# Nanobody mutants against a Helicobacter nuclear transport factor 2 family protein

The nanobody covered a surface of the target, a Helicobacter nuclear transport factor 2 family protein, where helix, strands and loops met. Aliphatic and aromatic side chains formed a hydrophobic patch there, with charged and polar residues nearby on the helix and loops.

Target sequence: MTNISEYEAIIEVINTYLKGANSGKSELMKPAFANNAIMQGTNKDGSIVSGSIENLYKVIDESGEAKGAKSHIDVLYIGESIASVRVMIENWHGLHFTDLHQLFKSNGQWKIVAKAYHTH

Starting nanobody: EVQLVESGGGLVQPGRSLTLSCAASGFDLDFTRFGWYRQAPGKQRELVAAIWFKNITYADSVKGRFTISRDNAKNSIYLQMNSLRPEDTALYYCAARMLFAAQTYWGQGTQVTVSS

Structure prediction before any mutation:
Amino acid sequence: MTNISEYEAIIEVINTYLKGANSGKSELMKPAFANNAIMQGTNKDGSIVSGSIENLYKVIDESGEAKGAKSHIDVLYIGESIASVRVMIENWHGLHFTDLHQLFKSNGQWKIVAKAYHTH
Amino acid sequence: EVQLVESGGGLVQPGRSLTLSCAASGFDLDFTRFGWYRQAPGKQRELVAAIWFKNITYADSVKGRFTISRDNAKNSIYLQMNSLRPEDTALYYCAARMLFAAQTYWGQGTQVTVSS
């Protein structure tokens, strides 16, 4: 029962995340994430980061605005209560990422519950 | 193994300058936030300056007087402290945190004393 409005709501959640990431203001992205969301990823040196989404918020607040960053959103799957989205990010402070976001819908709202990323 | 070693502290008169150095081994300088913190007797440790990517942050109390910089070729982070005041007296620490990691690494500190 997926419709255009569900697709647009999911895109808006991802845009909320990106707005926070690009502005260097984690308070702008927090509405996109579930309170207990997790993040796992690989840094450029091959090291693995795993933990609470709070680690992302701290980095965003300390990194400042990313004026030259570009992104592209690919919705890979939309179900009734779950969704998967790929985000390509270029030139976030000179770094490039591929994100996979898993979203969950509860109480009428889509939220990111897990973020996985790869640093190029 | 990572290591942070501060140097350059000392006793100086008000109005004079000092340069602190932090030798940072085992870190990827491009993907590590470096900061200088200080702790005066009886006070909490406070951020003085931080450098990450091209973003530099200063505490209000040191803006215009202190400059943080990084030399990737020498694996070193510097704090140029000009127009020193008695209230700048503190133990100064170099600190590092890798991208998205929770852990902060600390050096042992270097003492700066500004006194007549």

All structures came from a prediction model, and every effect on binding was judged from its assessment of the interface rather than measured. Residues are numbered sequentially along each chain, without an antibody numbering scheme. Each mutant was built on the current lead, initially the starting nanobody, and all mutations were in the binder.

## 1. N55T

Binder N55, in CDR2, formed a hydrogen bond to the backbone of target S63. With threonine in its place, predicted binding was essentially unchanged, and the mutation was not kept. T55 made the same bond, and binder L99 gained contact with target F97. Either small polar side chain appeared able to serve this backbone site.

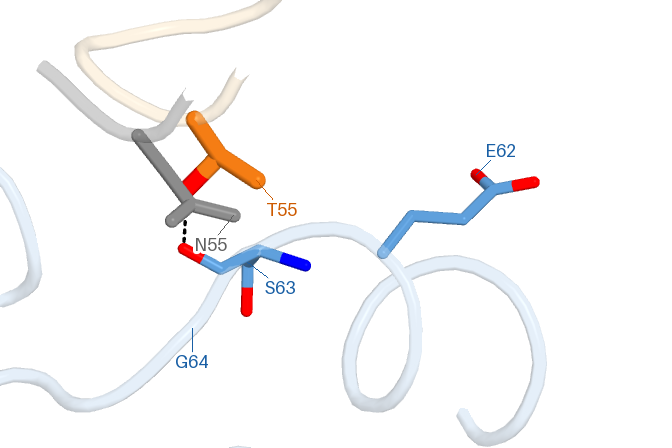
N55T beside target E62, S63 and G64, with the old side chain in gray, the new one in orange and target residues in blue. The close-ups each come from a single predicted structure, whose polar contacts are dashed; the text counts only contacts that most of the models share.

## 2. R97L

R97, in CDR3, formed a salt bridge with target E62 and lay against the like-charged K58. Leucine was expected to hurt binding severely and was dropped. The mutant could not be placed on the target with confidence. Losing the salt bridge probably cost more than any relief of repulsion returned.

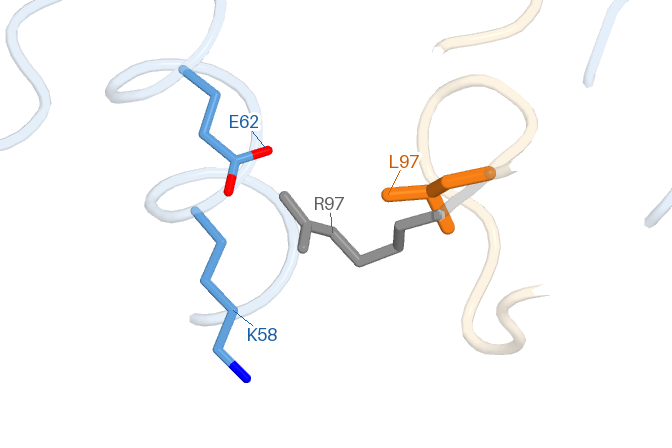
R97L with target K58 and E62.

## 3. F53A+F100M

F53, in CDR2, touched target S63, H93 and L95, while F100, in CDR3, sat among target M39, V49, L56, V59, F97 and Y117. This mutant ranked far worse than the current lead, and its modelled position was unreliable. Removing both rings probably sacrificed much hydrophobic packing, although their shares could not be separated.

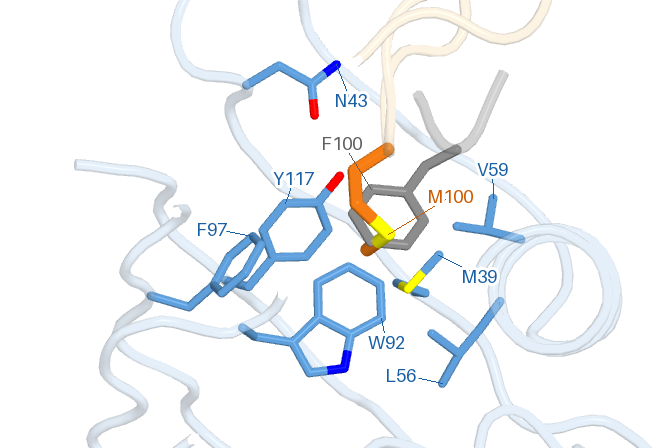
F100M among target M39, L56, V59, W92, F97 and Y117.

## 4. F31L+F53Y

F31, in CDR1, rested against target K44 and L95, and F53 also reached L95, along with S63 and H93. Predicted binding was reduced, so the current lead stood. No dependable contacts emerged to show whether the lost ring at 31 or the added hydroxyl at 53 was responsible.

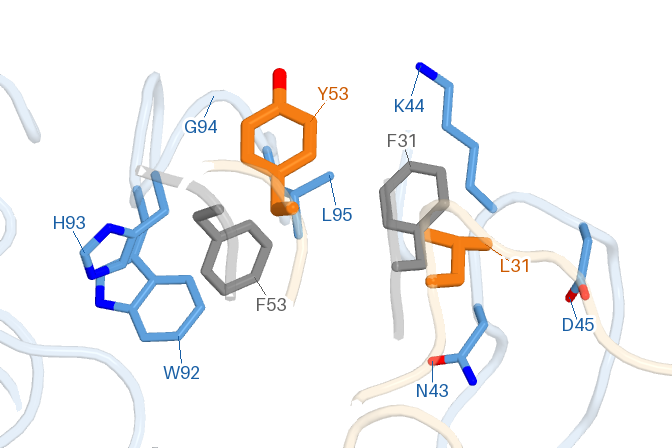
F31L+F53Y near target K44, D45, W92, H93 and L95.

## 5. F31Y

This mutation added a hydroxyl to the ring that lay against target K44 and L95. Predicted binding improved, and the mutant became the current lead. Y31 touched the same residues, so its contacts did not explain the gain. Tyrosine may have preserved the packing while better suiting the polar surroundings of a lysine.

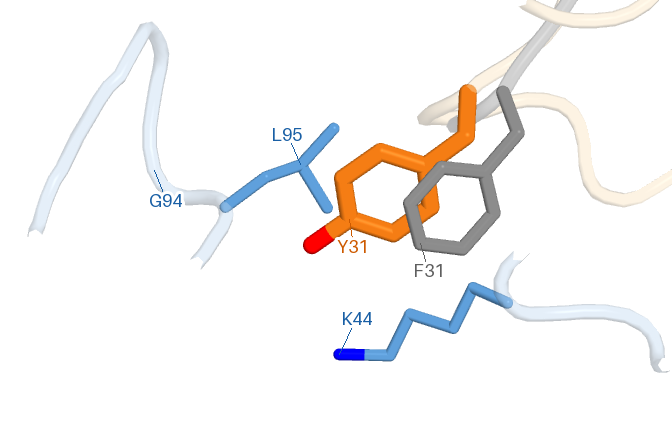
F31Y with target K44, G94 and L95.

## 6. R97Y

Tyrosine replaced the arginine that paired with target E62 and lay alongside K58. The mutant ranked far worse and was discarded. Its binding geometry was uncertain, but together with the leucine result it suggested that neutral bulk, even with a hydroxyl, could not replace the charged group.

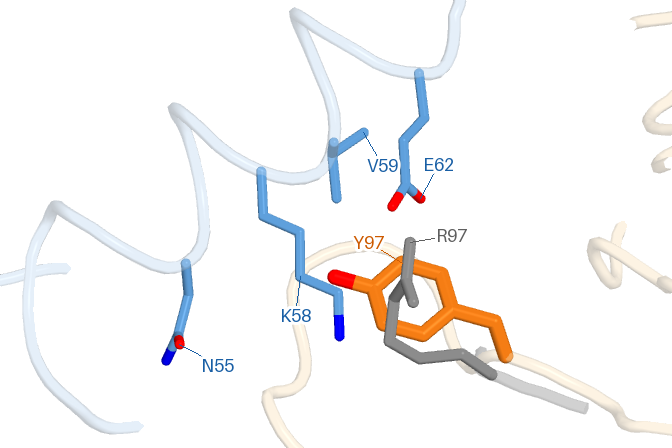
R97Y with target N55, K58, V59 and E62.

## 7. F53W+F100T

In the current lead, F53 contacted target S63, W92, H93 and L95, and F100 occupied the hydrophobic patch. The pair of mutations sharply reduced predicted binding and was not retained. The model found no convincing arrangement of the complex. Threonine was plausibly too small and polar for the patch, though it was not tested alone.

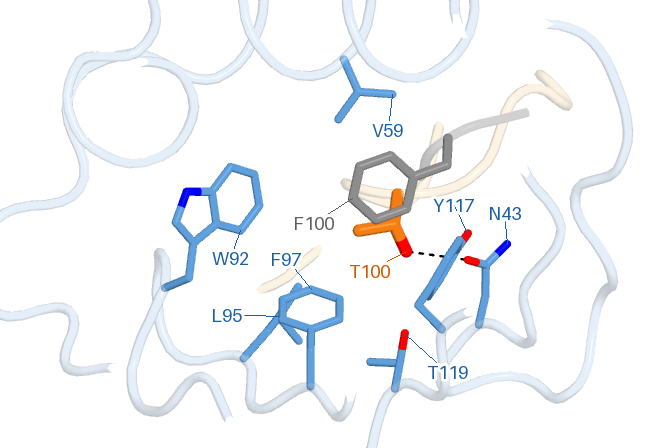
F100T near target V59, W92, L95, F97 and Y117.

## 8. N55L+L99S

Binder N55 bonded to the backbone of target S63. L99, in CDR3, touched target F97 and formed a hydrogen bond to N43 through its own backbone. Changing both was expected to hurt greatly, leaving the current lead in place. The new contacts were uncertain. A leucine side chain cannot form hydrogen bonds and serine offers little nonpolar surface, so either change could have contributed.

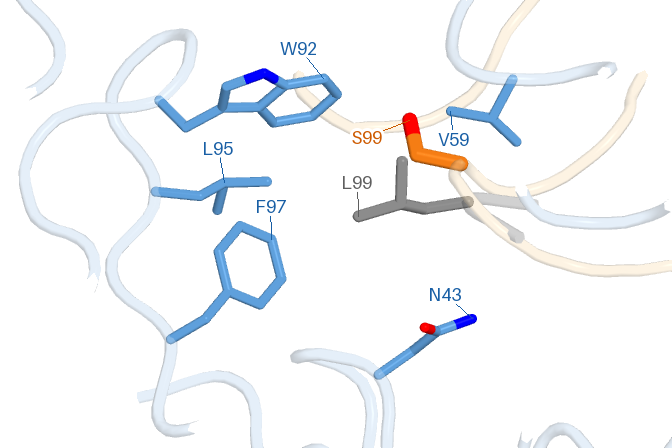
L99S laid onto the earlier design's pose, with target N43, V59, W92, L95 and F97.

## 9. Y31V+F53V

Y31 lay against target K44 and L95, and F53 against S63, W92, H93 and L95. The double valine mutant ranked far worse and was set aside. V31 touched target D45 instead, and V53 had no stable partner. Binder W52 shifted from target V59 and E62 to W92 and H93, while L99 gained target V59. Valine was probably too short to cover the surface around L95 as the rings had.

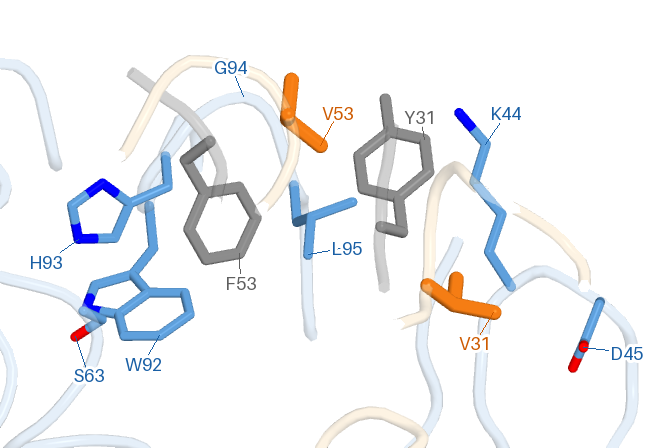
Y31V+F53V with target K44, D45, S63, W92, H93 and L95.

## 10. R33D+A102L

R33, in CDR1, formed a salt bridge with target E62, whereas A102, in CDR3, only grazed target N55. Predicted binding was greatly reduced, and neither mutation was kept. Although the modelled complex was unreliable, an aspartate facing E62 would likely turn attraction into repulsion. The effect of the larger residue at 102 remained unresolved.

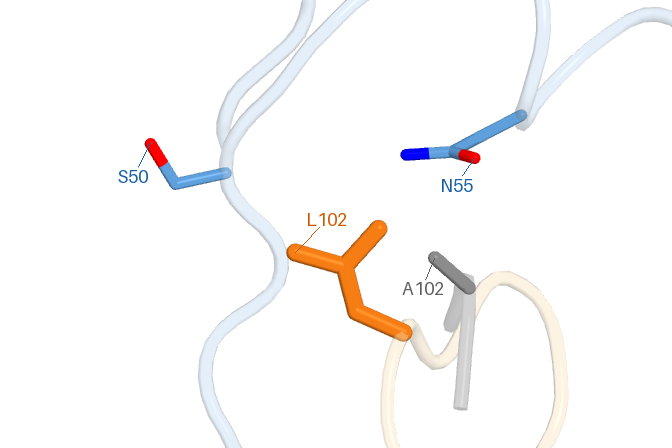
A102L beside target S50 and N55.

## 11. R33H+F100L

These mutations altered the same salt bridge to target E62 and the ring in the hydrophobic patch. The mutant ranked far worse than the current lead, with no trustworthy placement on the target. Histidine is shorter than arginine and mostly neutral, and leucine fills less space than phenylalanine, so both regions may have suffered.

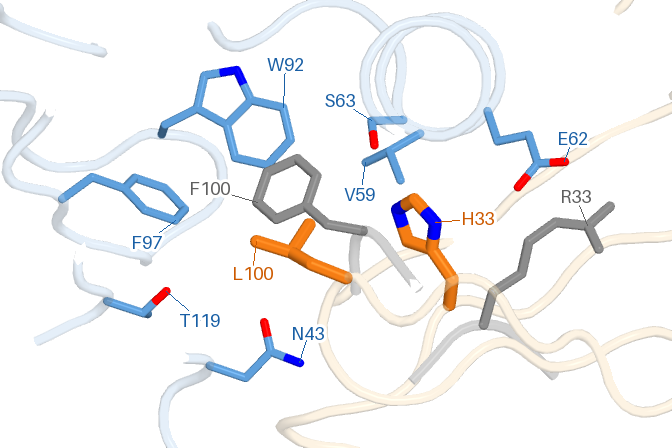
R33H+F100L near target V59, E62, S63, W92 and F97.

## 12. R97L+M98V

R97 paired with target E62, while its CDR3 neighbour M98 made no consistent target contact. The combination was expected to hurt badly and was rejected. The binder's position was again uncertain. R97L alone had caused a large drop, and valine at 98 evidently did not rescue it.

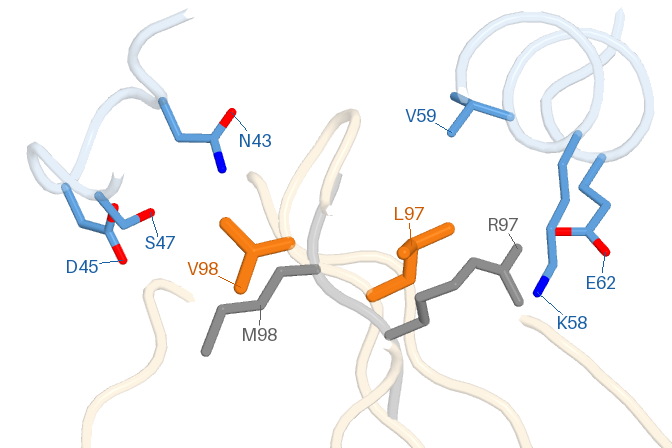
R97L+M98V with target N43, D45, S47, K58, V59 and E62.

## 13. F53W+M98K

F53 touched target S63, W92, H93 and L95, and M98 lacked a regular partner. Predicted binding improved greatly, making this mutant the current lead. K98 formed a salt bridge with target D45, while W53 retained only H93. Binder W52 traded target V59 for S63 and W92, and L99 picked up V59. The new charge pair was the likeliest reason, although neither mutation was tested alone.

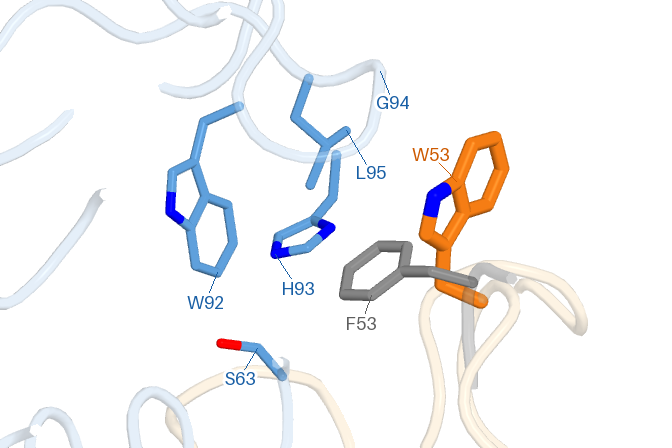
F53W with target S63, W92, H93, G94 and L95.

## 14. W52L+L99M

W52, in CDR2, now contacted target S63, W92 and H93, while L99 touched V59 and bonded through its backbone to N43. This mutant ranked worse and was not carried forward. L52 kept only S63, and M99 preserved its contacts and added target L95. Binder W53 gained target S63 and W92, and the hydrogen bond from binder N55 moved to the backbone of target E62. These mixed changes did not clearly explain the decline.

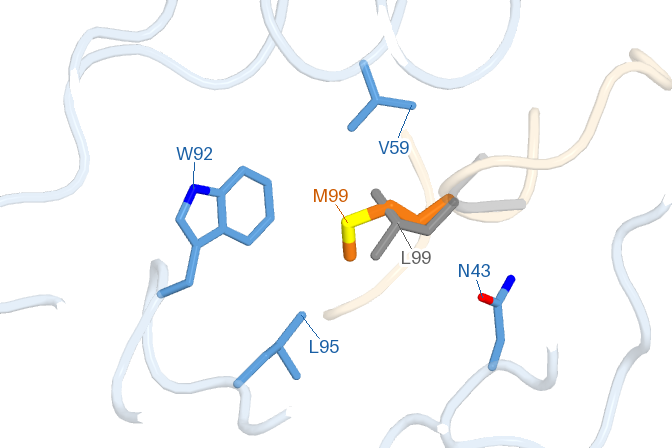
L99M with target N43, V59, W92 and L95.

## 15. D28N+W53F

D28, in CDR1, made marginal contact with target D45, and W53 lay against H93. Predicted binding was reduced, and the current lead was retained. N28 had no lasting contact, while F53 spanned target S63, W92, H93 and L95. Binder W52 exchanged target W92 for V59, which L99 lost. Binder N55 switched its bond to the backbone of target E62 and touched G64. The rearranged packing or the lost charge at 28 may have outweighed the broader reach of F53.

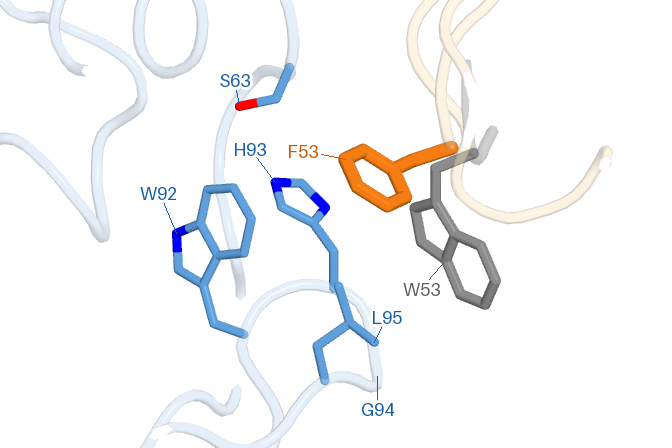
W53F with target S63, W92, H93, G94 and L95.

## 16. N55S+R97K

Binder N55 touched target S63 and bonded to its backbone, and R97 formed its salt bridge with E62. Together the mutations were expected to hurt substantially, and both were dropped. S55 only brushed target E62, and K97 lost the salt bridge while staying near the positive K58. Binder W52 gained target V59. Lysine apparently lacked the reach or geometry of arginine, though the missing hydrogen bond may also have mattered.

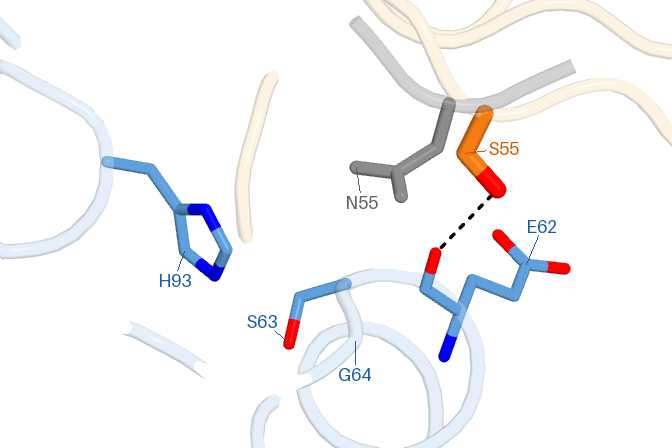
N55S with target E62, S63, G64 and H93.

## 17. W52L+W53F

W52 lay against target S63, W92 and H93, and the adjacent W53 touched only H93. The smaller pair ranked better and became the current lead. L52 contacted target E62 and S63, and F53 covered S63, W92, H93 and L95. Binder N55 moved its bond from the backbone of target S63 to that of E62 and gained G64. Each mutation had ranked worse with a different partner, so leucine may have given F53 room to settle, or those earlier partners may have caused the losses.

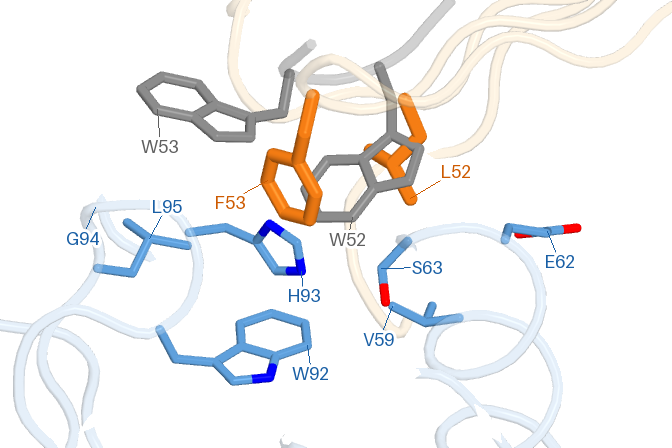
W52L+W53F with target V59, E62, S63, W92, H93 and L95.

## The resulting design

Mutant 17 was the best design overall and ranked far better than the starting nanobody, with a confidently predicted interface. It carried F31Y+W52L+M98K, position 53 having returned to phenylalanine.

Final sequence: EVQLVESGGGLVQPGRSLTLSCAASGFDLDYTRFGWYRQAPGKQRELVAAILFKNITYADSVKGRFTISRDNAKNSIYLQMNSLRPEDTALYYCAARKLFAAQTYWGQGTQVTVSS

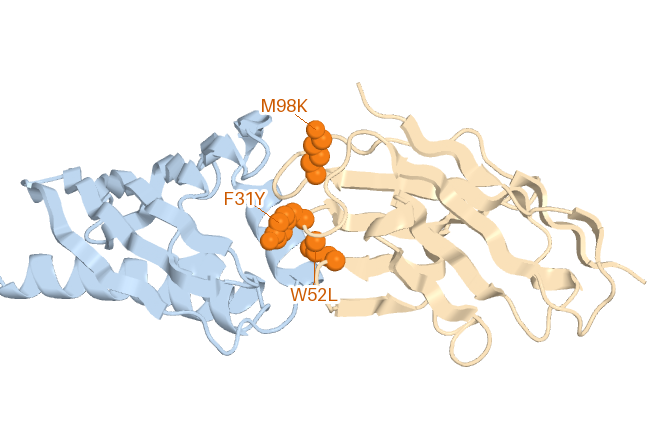
The whole final complex, with the target in pale blue, the binder in pale orange and side chains that differ from the start as orange spheres.

## What the target wants from a binder

The predictions favored a hydrophobic centre supported by salt bridges. Binder F100 filled the patch formed by target M39, V49, L56, V59, W92, F97 and Y117, while L99 touched target V59 and bonded through its backbone to N43. Arginines at binder positions 33 and 97 engaged target E62, and lysine at 98 reached target D45.

Around target L95, the predictions preferred aromatic residues: tyrosine at binder position 31, and phenylalanine at 53 when leucine occupied 52. At binder position 55, asparagine or threonine supplied a hydrogen bond to the target backbone.

The clearest change to avoid was replacing binder R97, since leucine and tyrosine each greatly reduced predicted binding on their own. Mutants with smaller residues at 100, nonaromatic residues at 31 or 53, aspartate or histidine at 33, leucine or serine at 55, or substitutions at 99 also ranked worse, although that evidence came only from paired mutations.